Antibody Fv variants against a phage tail tube assembly chaperone

The target is a phage tail tube assembly chaperone from Oenococcus oeni, or possibly one domain of it. The site is mostly helical, with adjoining loops, and mixes charged and nonpolar surface. All structures and outcomes described here are computed, and none rests on a binding measurement.

Target sequence: MKILVKEFQEKPFEVPSSNRNVKKSLKIQISMNEADDIKDKSPLEIFKIRESNLDEMKIFIVETLRLNPKQIEKYDDLDVYSQIPSIAGHISGRLLGVPEDVFQKSVEEADKAKK

Starting Fv: VH: EVQLVQSGAEVKKPGESLKISCKGSGYQAQYYPTGWVRQMPGKGLEWMGYILRLWNTIRYSEKFKVQVTISADKSISTAYLQWSSLKASDTAMYYCARIAMTHGRLSFFDVWGQGTLVTVSS VL: DIVMTQTPLSLSVTPGQPASISCRSSQSVLSIFRTEKLHWYLQKPGQSPQLLIYEASNQFSGVPDRFSGSGSGTDFTLKISRVEAEDVGVYYCMQTLSRPWTFGQGTKVEIK

Co-folded model of the target and the binder:
């Protein structure tokens, strides 16, 4: 399928709807949504969860889009609190069958909220 | 227009089963989690759980985990809340609500159903 | 479980006057992605709840500008700059950081 991630390039990425990519997409969305469940966790456990989630998002994006070294450098300059989770959510949503127009609507609503 | 329409009020006796519904329209309901919220008479709001068909995931509040079953039917964008054996203490208003996602993460209830009043009396 | 404590539980306001509702969580509701997972709802008499403010300070679409939210971490405030008759009802804060998702006890706002 074609997924546009303009942070890395102007052309859409060609991303296979393989069983591997679908499984990675399920894992990353669940991981991102579970990462904030810090109830009864120590500061060390919280740090490990946060570090793991950052690493998991990078691995997911880099491997799924097959980023080249220049694009990986662009990745390292992205906002880890907003841009990276949005990219991970976009790619994983599309691979799980969420239409592109649903994602674009979500971006428009988020932009309204920032004004 | 985005709407959640719930099934009508129910009057039941203890020990009976019940399945109430929440039908979404104006959006692709399979892509949004549906949550259930209880409000006992004269009381506040209690989160019961949610279902997201996209992840094949159901999550419950521990308080409700053995008392109710949350399910959905993909073909008609309907979520369900079900009891196998009602108790008088299940008398309450039950709301469904759509959960908005921000950047691929669950965030807040943005659209609510009208509520289903369930009355369980001897 | 994250306990959400609202103060006051009841509030009588003269129309046109401001109102302020406090919500305190038993632990931080700040996401690792730097968003406050704290939301405000209004339940008008005989109606379903409706969203006013999401993620602490963002006004939901169609909500009047007189409603504003602020706060971070564990302490949050909903303000109504000028209360109108249609603002009567029960206001709830809710956290969605950690399951179980929890509401405050509610604050009943009445016109004096």
């Amino acid at each position: 399928m074609k997924i546009l991630v303009k942070e890395f390039q102007e052309k859409p990425f060609e991303v296979p709807s393989s069983n591997r990519n679908v499984k990675k997409s399920l894992k990353i969305q669940i991981s991102m949504n579970e990462a904030d469940d810090i109830k009864d966790k120590s500061p060390l456990e919280i740090f490990k969860i946060r570090e793991s989630n950052l690493d998991e998002m990078k691995i997911f994006i880099v491997e799924t889009l097959r980023l080249n070294p220049k694009q990986i450098e662009k990745y390292d300059d992205l906002d880890v609190y907003s841009q990276i989770p949005s990219i991970a959510g976009h790619i994983s949503g599309r691979l799980l069958g969420v239409p592109e127009d649903v994602f674009q609507k979500s971006v428009e609503e988020a932009d309204k909220a920032k004004k | 227009e985005v709407q959640l329409v719930q099934s009508g009020a129910e009057v039941k006796k203890p020990g009976e089963s019940l399945k109430i519904s929440c039908k979404g329209s104006g959006y692709q309901a399979q892509y949004y989690p549906t949550g259930w919220v209880r409000q006992m008479p004269g009381k506040g709001l209690e989160w019961m759980g949610y279902i997201l068909r996209l992840w094949n995931t159901i999550r419950y509040s521990e308080k409700f985990k053995v008392q109710v079953t949350i399910s959905a039917d993909k073909s008609i964008s309907t979520a369900y809340l079900q009891w196998s054996s009602l108790k008088a203490s299940d008398t309450a208003m039950y709301y469904c609500a759509r959960i908005a996602m921000t950047h691929g993460r669950l965030s807040f209830f943005d659209v609510w159903g009208q509520g289903t009043l369930v009355t369980v009396s001897s | 479980d994250i306990v959400m404590t609202q103060t006051p539980l009841s509030l009588s306001v003269t129309p046109g006057q401001p109102a302020s509702i406090s919500c305190r969580s038993s632990q931080s509701v700040l996401s690792i992605f730097r968003t406050e997972k704290l939301h405000w709802y209004l339940q008008k008499p005989g109606q379903s709840p409706q969203l006013l403010i999401y993620e602490a300070s963002n006004q939901f679409s169609g909500v009047p500008d007189r409603f504003s939210g602020s706060g971070s971490g564990t302490d949050f405030t909903l303000k109504i700059s000028r209360v109108e008759a249609e603002d009567v009802g029960v206001y709830y804060c809710m956290q969605t950081l950690s399951r179980p998702w929890t509401f405050g006890q509610g604050t009943k706002v009445e016109i004096k």

Numbering is sequential along each chain. Antibody residues carry the prefix VH or VL, and unprefixed residues belong to the target. At the start, VH meets the helix bearing L26, Q29, N33 and E34, along with S86 and the stretch from L96 to P99. VL covers the acidic E34, D36 and D37 and reaches R50, M57, Y81 and A113. Each candidate is compared with the parent sequence, the best design up to that point.

The first candidate combines VH G104->E with VL L97->D and ranks far lower. In the parent, the backbone of VH G104 in CDR-H3 hydrogen-bonds to N33, and VL L97 in CDR-L3 rests against D36. The variant has no reliable placement, so its contacts are unknown, but repulsion between the added carboxylates and the acidic patch is a plausible cause.

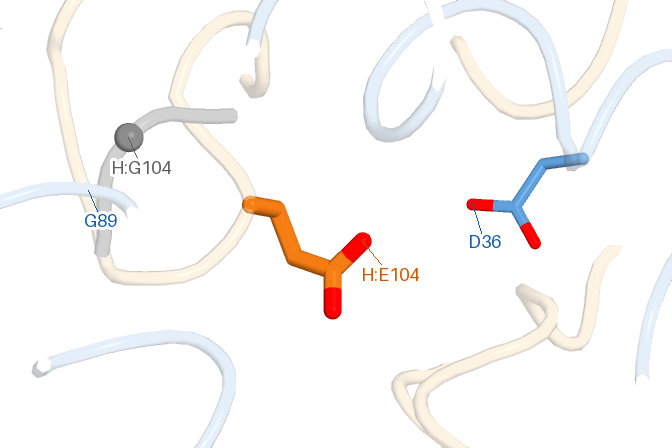
VH G104->E is laid onto the parent's pose near target D36 and G89, with the old residue gray, the new one orange and target residues blue. Dashes in these pictures mark polar contacts in a single prediction; a bond that most other predictions lack is treated as absent in the text.

With VH H103->P and VL R34->G, the modelled interface deteriorates. Proline in CDR-H3 gives up histidine's hydrogen bond to S86 and meets target F103 instead. Glycine in CDR-L1 removes a positive charge near R50, but also the hydrogen bond and most of the packing with Y81. The pose shifts, and VH L54 leaves L96.

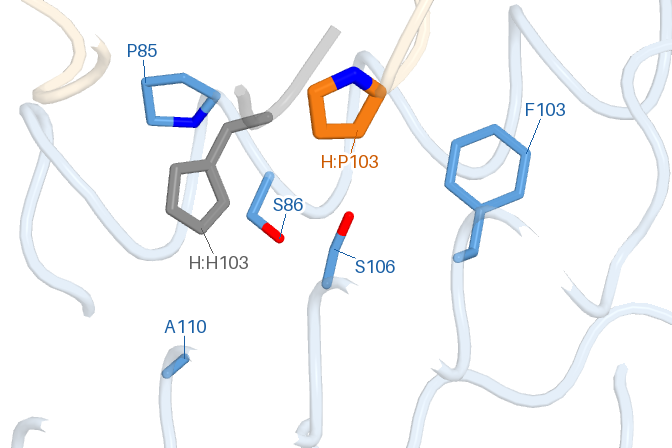
VH H103->P is shown with target P85, S86 and F103.

Pairing VH H103->N with the same VL R34->G leaves the ranking essentially unchanged, and the parent is kept. Asparagine stays against S86 without the hydrogen bond, while glycine again only grazes Y81. This candidate differs from the previous one only at VH position 103, so asparagine is the better tolerated there, perhaps because proline constrains the loop.

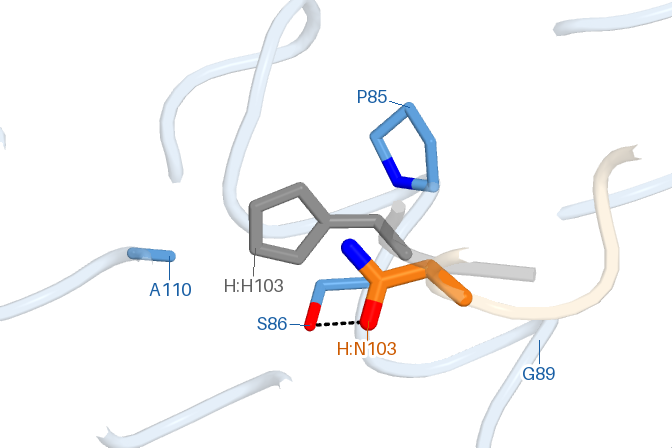
VH H103->N is shown with target P85, S86 and G89.

VH W55->L with VH H103->G comes out about level and is not retained. In CDR-H2, tryptophan spans L26, Q29 and N33 and hydrogen-bonds to Q29, whereas leucine lies against L26 and K27 in a shifted pose. Glycine loses the S86 contact. A new hydrogen bond from VH Y32 to the L96 backbone may help offset these losses.

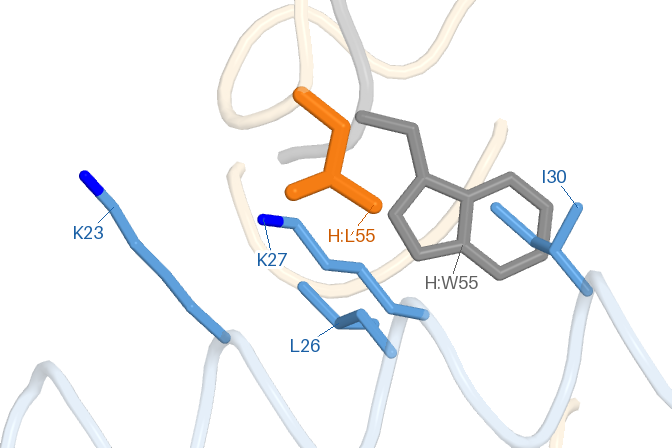
VH W55->L is shown near target K23, L26, K27 and I30, with the parent laid onto the new pose.

VL F33->K and VL S98->Q together are predicted to destabilize the complex severely. The parent's phenylalanine in CDR-L1 sits against the nonpolar M57 and P85, and its serine in CDR-L3 hydrogen-bonds to D37. No dependable pose emerges for the variant. Burying lysine's charge could be costly, and glutamine may be too long for the serine's place.

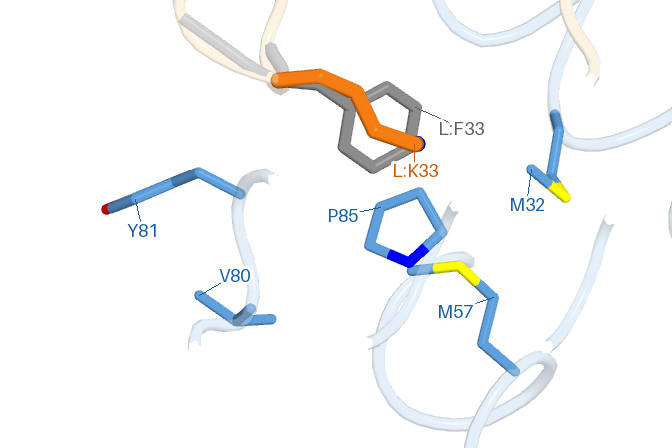
VL F33->K is laid onto the parent's pose near target M57, Y81 and P85.

A candidate carrying VH W55->L and VH R105->Q ranks about the same, so the parent stands. Leucine again contacts L26 and K27 as the pose shifts. Glutamine keeps arginine's contact with M32 and adds hydrogen bonds to the M32 backbone and D36. Losses elsewhere, including the contact of VH L54 with L96, may cancel those gains.

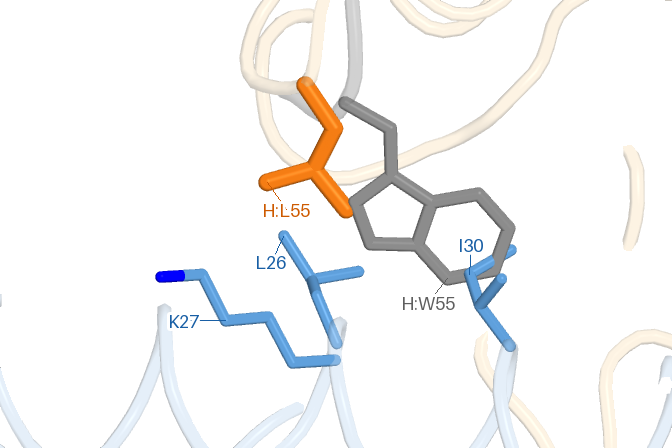
VH W55->L is shown near target L26, K27 and I30, with the parent laid onto the new pose.

When VH W55->L accompanies VH T57->L, the modelled interface improves. VH L55 keeps only the packing with Q29, and VH L57 brushes E34, where threonine had no steady contact. Elsewhere, VH Q28 gains V102, VL I32 gains I38, and VH H103 moves its packing from S86 to S82. The mutated residues' own contacts do not explain the gain, which may reflect how the whole Fv settles. Both mutations enter the parent sequence.

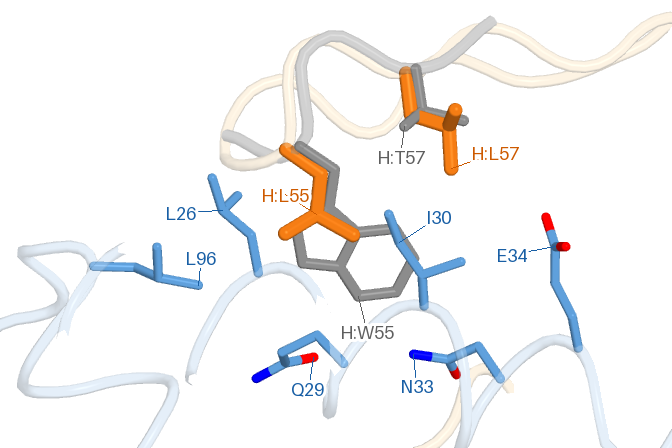
VH W55->L and VH T57->L are shown with target L26, Q29, N33 and E34.

VL Y54->F with VL R99->G comes out behind in the prediction. The framework tyrosine only skims A110 and A113, and phenylalanine makes no steady contact. In CDR-L3, glycine forfeits arginine's salt bridge with E34 and its backbone hydrogen bond to K39. That loss is the likelier cause, although the mutations are not separated.

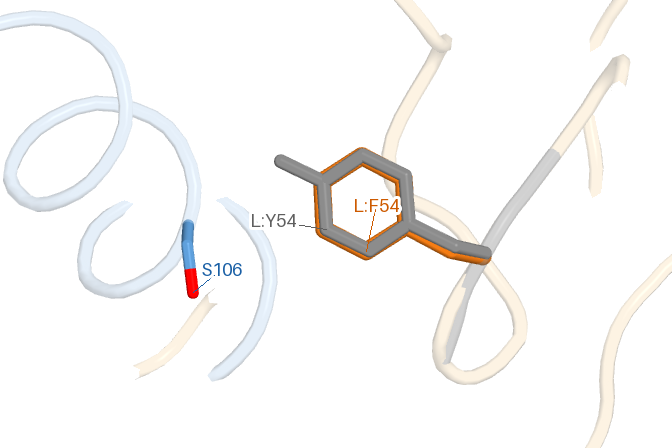
VL Y54->F is shown near target S106, with the parent laid onto the new pose.

The CDR-L1 mutations VL S31->A and VL R34->L rank higher as a pair. Alanine, like serine in this parent, makes only marginal contact with D36. Leucine preserves the packing against Y81 while removing the positive charge near R50, which suggests relief of repulsion without the loss of contact seen with glycine. VH R105 also gains hydrogen bonds to N53 and the M32 backbone. Both mutations are carried forward.

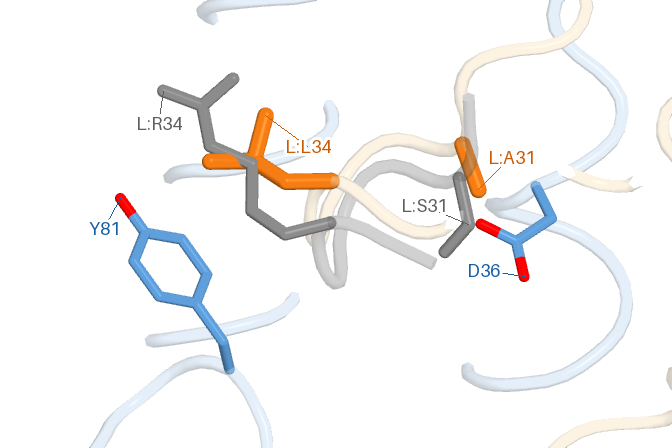
VL R34->L and VL S31->A are shown with target D36 and Y81.

Combining VH Q28->G with VL Y54->L is expected to help. Glycine in CDR-H1 gives up most of glutamine's contact with V102, but the neighboring VH Y27 now lies against D101 and V102 and hydrogen-bonds to D101. Extra room or backbone freedom may permit this. VL L54 keeps the contact that tyrosine makes with A113 and adds K114. The parent sequence takes on both mutations.

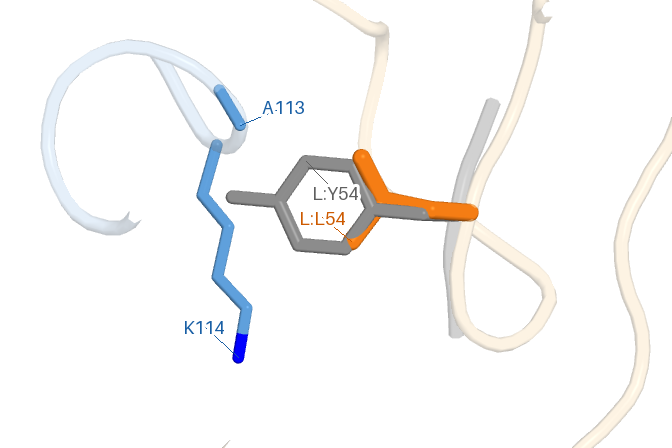
VL Y54->L is shown with target A113 and K114.

The candidate with VH Y31->S and VL L97->P ranks lower. The CDR-H1 tyrosine hydrogen-bonds to the G97 backbone and covers V98, P99 and V102, while the much shorter serine scarcely reaches V98. Proline loses leucine's packing against I38 and only grazes D36. Both mutations remove nonpolar contact, and either could account for the decline.

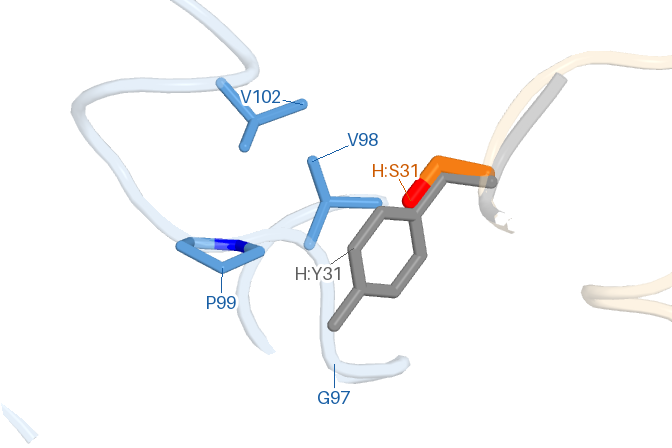
VH Y31->S is shown with target G97, V98, P99 and V102.

With VH L106->G and VL L34->D, the modelled interface deteriorates sharply. In the parent, the backbone of VH L106 hydrogen-bonds to N33 and VL L34 rests on Y81. The variant cannot be placed with confidence. Glycine could in principle keep the backbone bond but may loosen CDR-H3, and aspartate is probably a poor partner for the Y81 ring, even with R50 nearby.

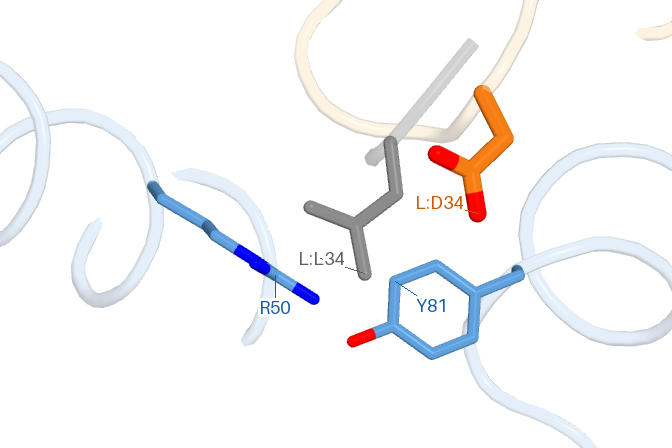
VL L34->D is shown with target R50 and Y81.

VL F33->V plus VL S98->D is expected to hurt. Phenylalanine in this parent contacts target R50, N53, L54, M57 and Y81, of which valine retains only Y81. Aspartate stays against K39 but loses serine's hydrogen bonds to D37 and the backbone of I38 and K39, and it sets a negative charge beside D37. Reduced packing and repulsion may both contribute.

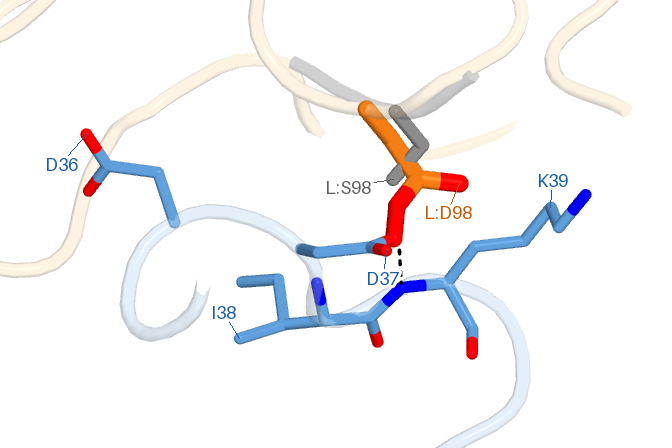
VL S98->D is shown with target D36, D37, I38 and K39.

VH L57->N together with VL L97->K comes out far behind in the prediction. The parent's VH L57 is only lightly in contact with E34, whereas VL L97 lies against I38. The variant's pose is too uncertain to assign contacts. Since aspartate, proline and lysine at VL position 97 all occur in lower-ranked candidates, leucine's nonpolar bulk may matter there, though each comes with another mutation.

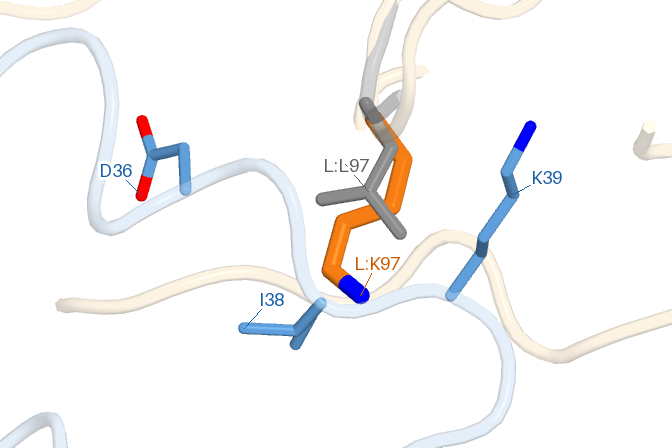
VL L97->K is laid onto the parent's pose near target D36, I38 and K39.

Introducing VH R105->L and VL A31->K is predicted to destabilize the complex. Leucine keeps the M32 contact but loses arginine's salt bridge with D36. Lysine, replacing an alanine that hardly meets the target, forms its own bridge to D36 but lies against the like-charged R50. VH Y27 also loses D101 and V102. These costs appear to outweigh the gains, which include a hydrogen bond from VH Y50 to E34.

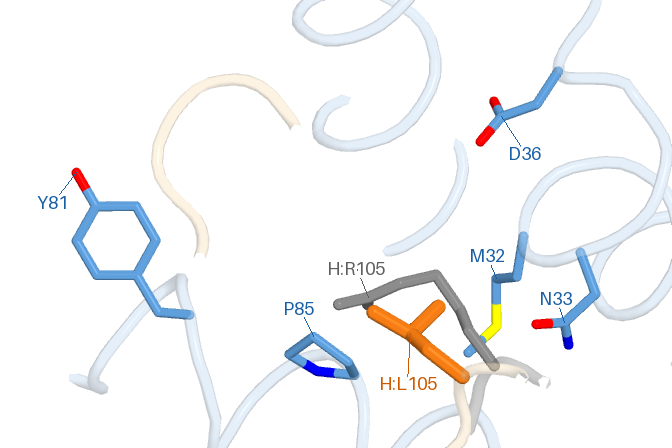
VH R105->L is shown with target M32, N33 and D36.

The pair VH L106->H and VL Q27->H ranks lower. VH H106 lies against N33 and hydrogen-bonds to it, where leucine bonded through its backbone. In CDR-L1, histidine trades glutamine's hydrogen bonds with D40 for one to the K39 backbone. VH Y27 again loses D101 and V102, so the cost may lie partly away from the mutated positions.

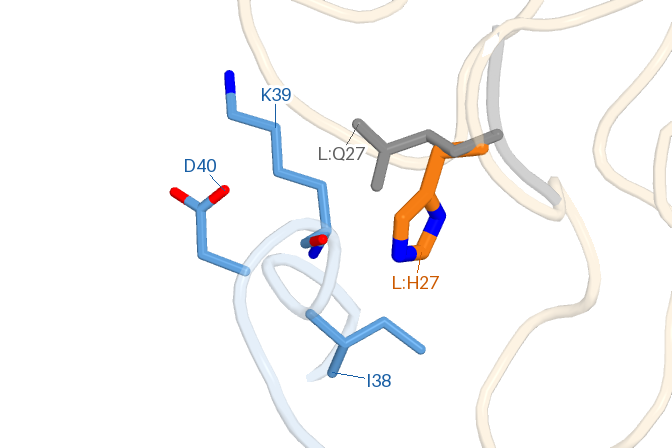
VL Q27->H is shown with target I38, K39 and D40.

The best design overall carries VH Q28->G, VH W55->L, VH T57->L, VL S31->A, VL R34->L and VL Y54->L. It ranks far higher than the start, and its interface is predicted with confidence.

Final Fv: VH: EVQLVQSGAEVKKPGESLKISCKGSGYGAQYYPTGWVRQMPGKGLEWMGYILRLLNLIRYSEKFKVQVTISADKSISTAYLQWSSLKASDTAMYYCARIAMTHGRLSFFDVWGQGTLVTVSS VL: DIVMTQTPLSLSVTPGQPASISCRSSQSVLAIFLTEKLHWYLQKPGQSPQLLILEASNQFSGVPDRFSGSGSGTDFTLKISRVEAEDVGVYYCMQTLSRPWTFGQGTKVEIK

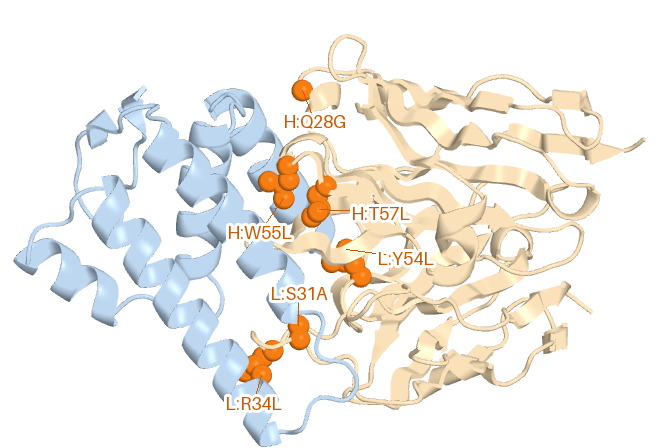
The final complex is shown with the target pale blue, the Fv pale orange and side chains that differ from the start as orange spheres.

The predictions favor a binder that meets the target's acidic patch with positive charges and hydrogen-bond donors. VH R59 and VL R99 pair with E34, VH R105 and VL K37 pair with D36, and the small, neutral VL S98 bonds to D37 and the adjoining backbone. VL Q27 and the backbone of VH L106 extend this polar network to D40 and N33. Around it, the models prefer aromatic rings at VL F33, against the helix from R50 to M57, and at VH Y27 and VH Y31, along the stretch from G97 to V102. Leucine suits VL position 34 against Y81, VL position 97 against I38, VL position 54 against A113 and K114, and VH positions 55 and 57 as a pair. Small residues are favored at VH position 28 and VL position 31.

Because the mutations come in pairs, these preferences for single positions remain inferences. With that limit, the predictions argue against acidic residues near D36 and D37, positive charge beside R50, and any charge at VL positions 33, 34 and 97. They also disfavor shrinking VH Y31 or VL F33, removing the VL R99 side chain, and placing proline at VH position 103 or glycine at VH position 106.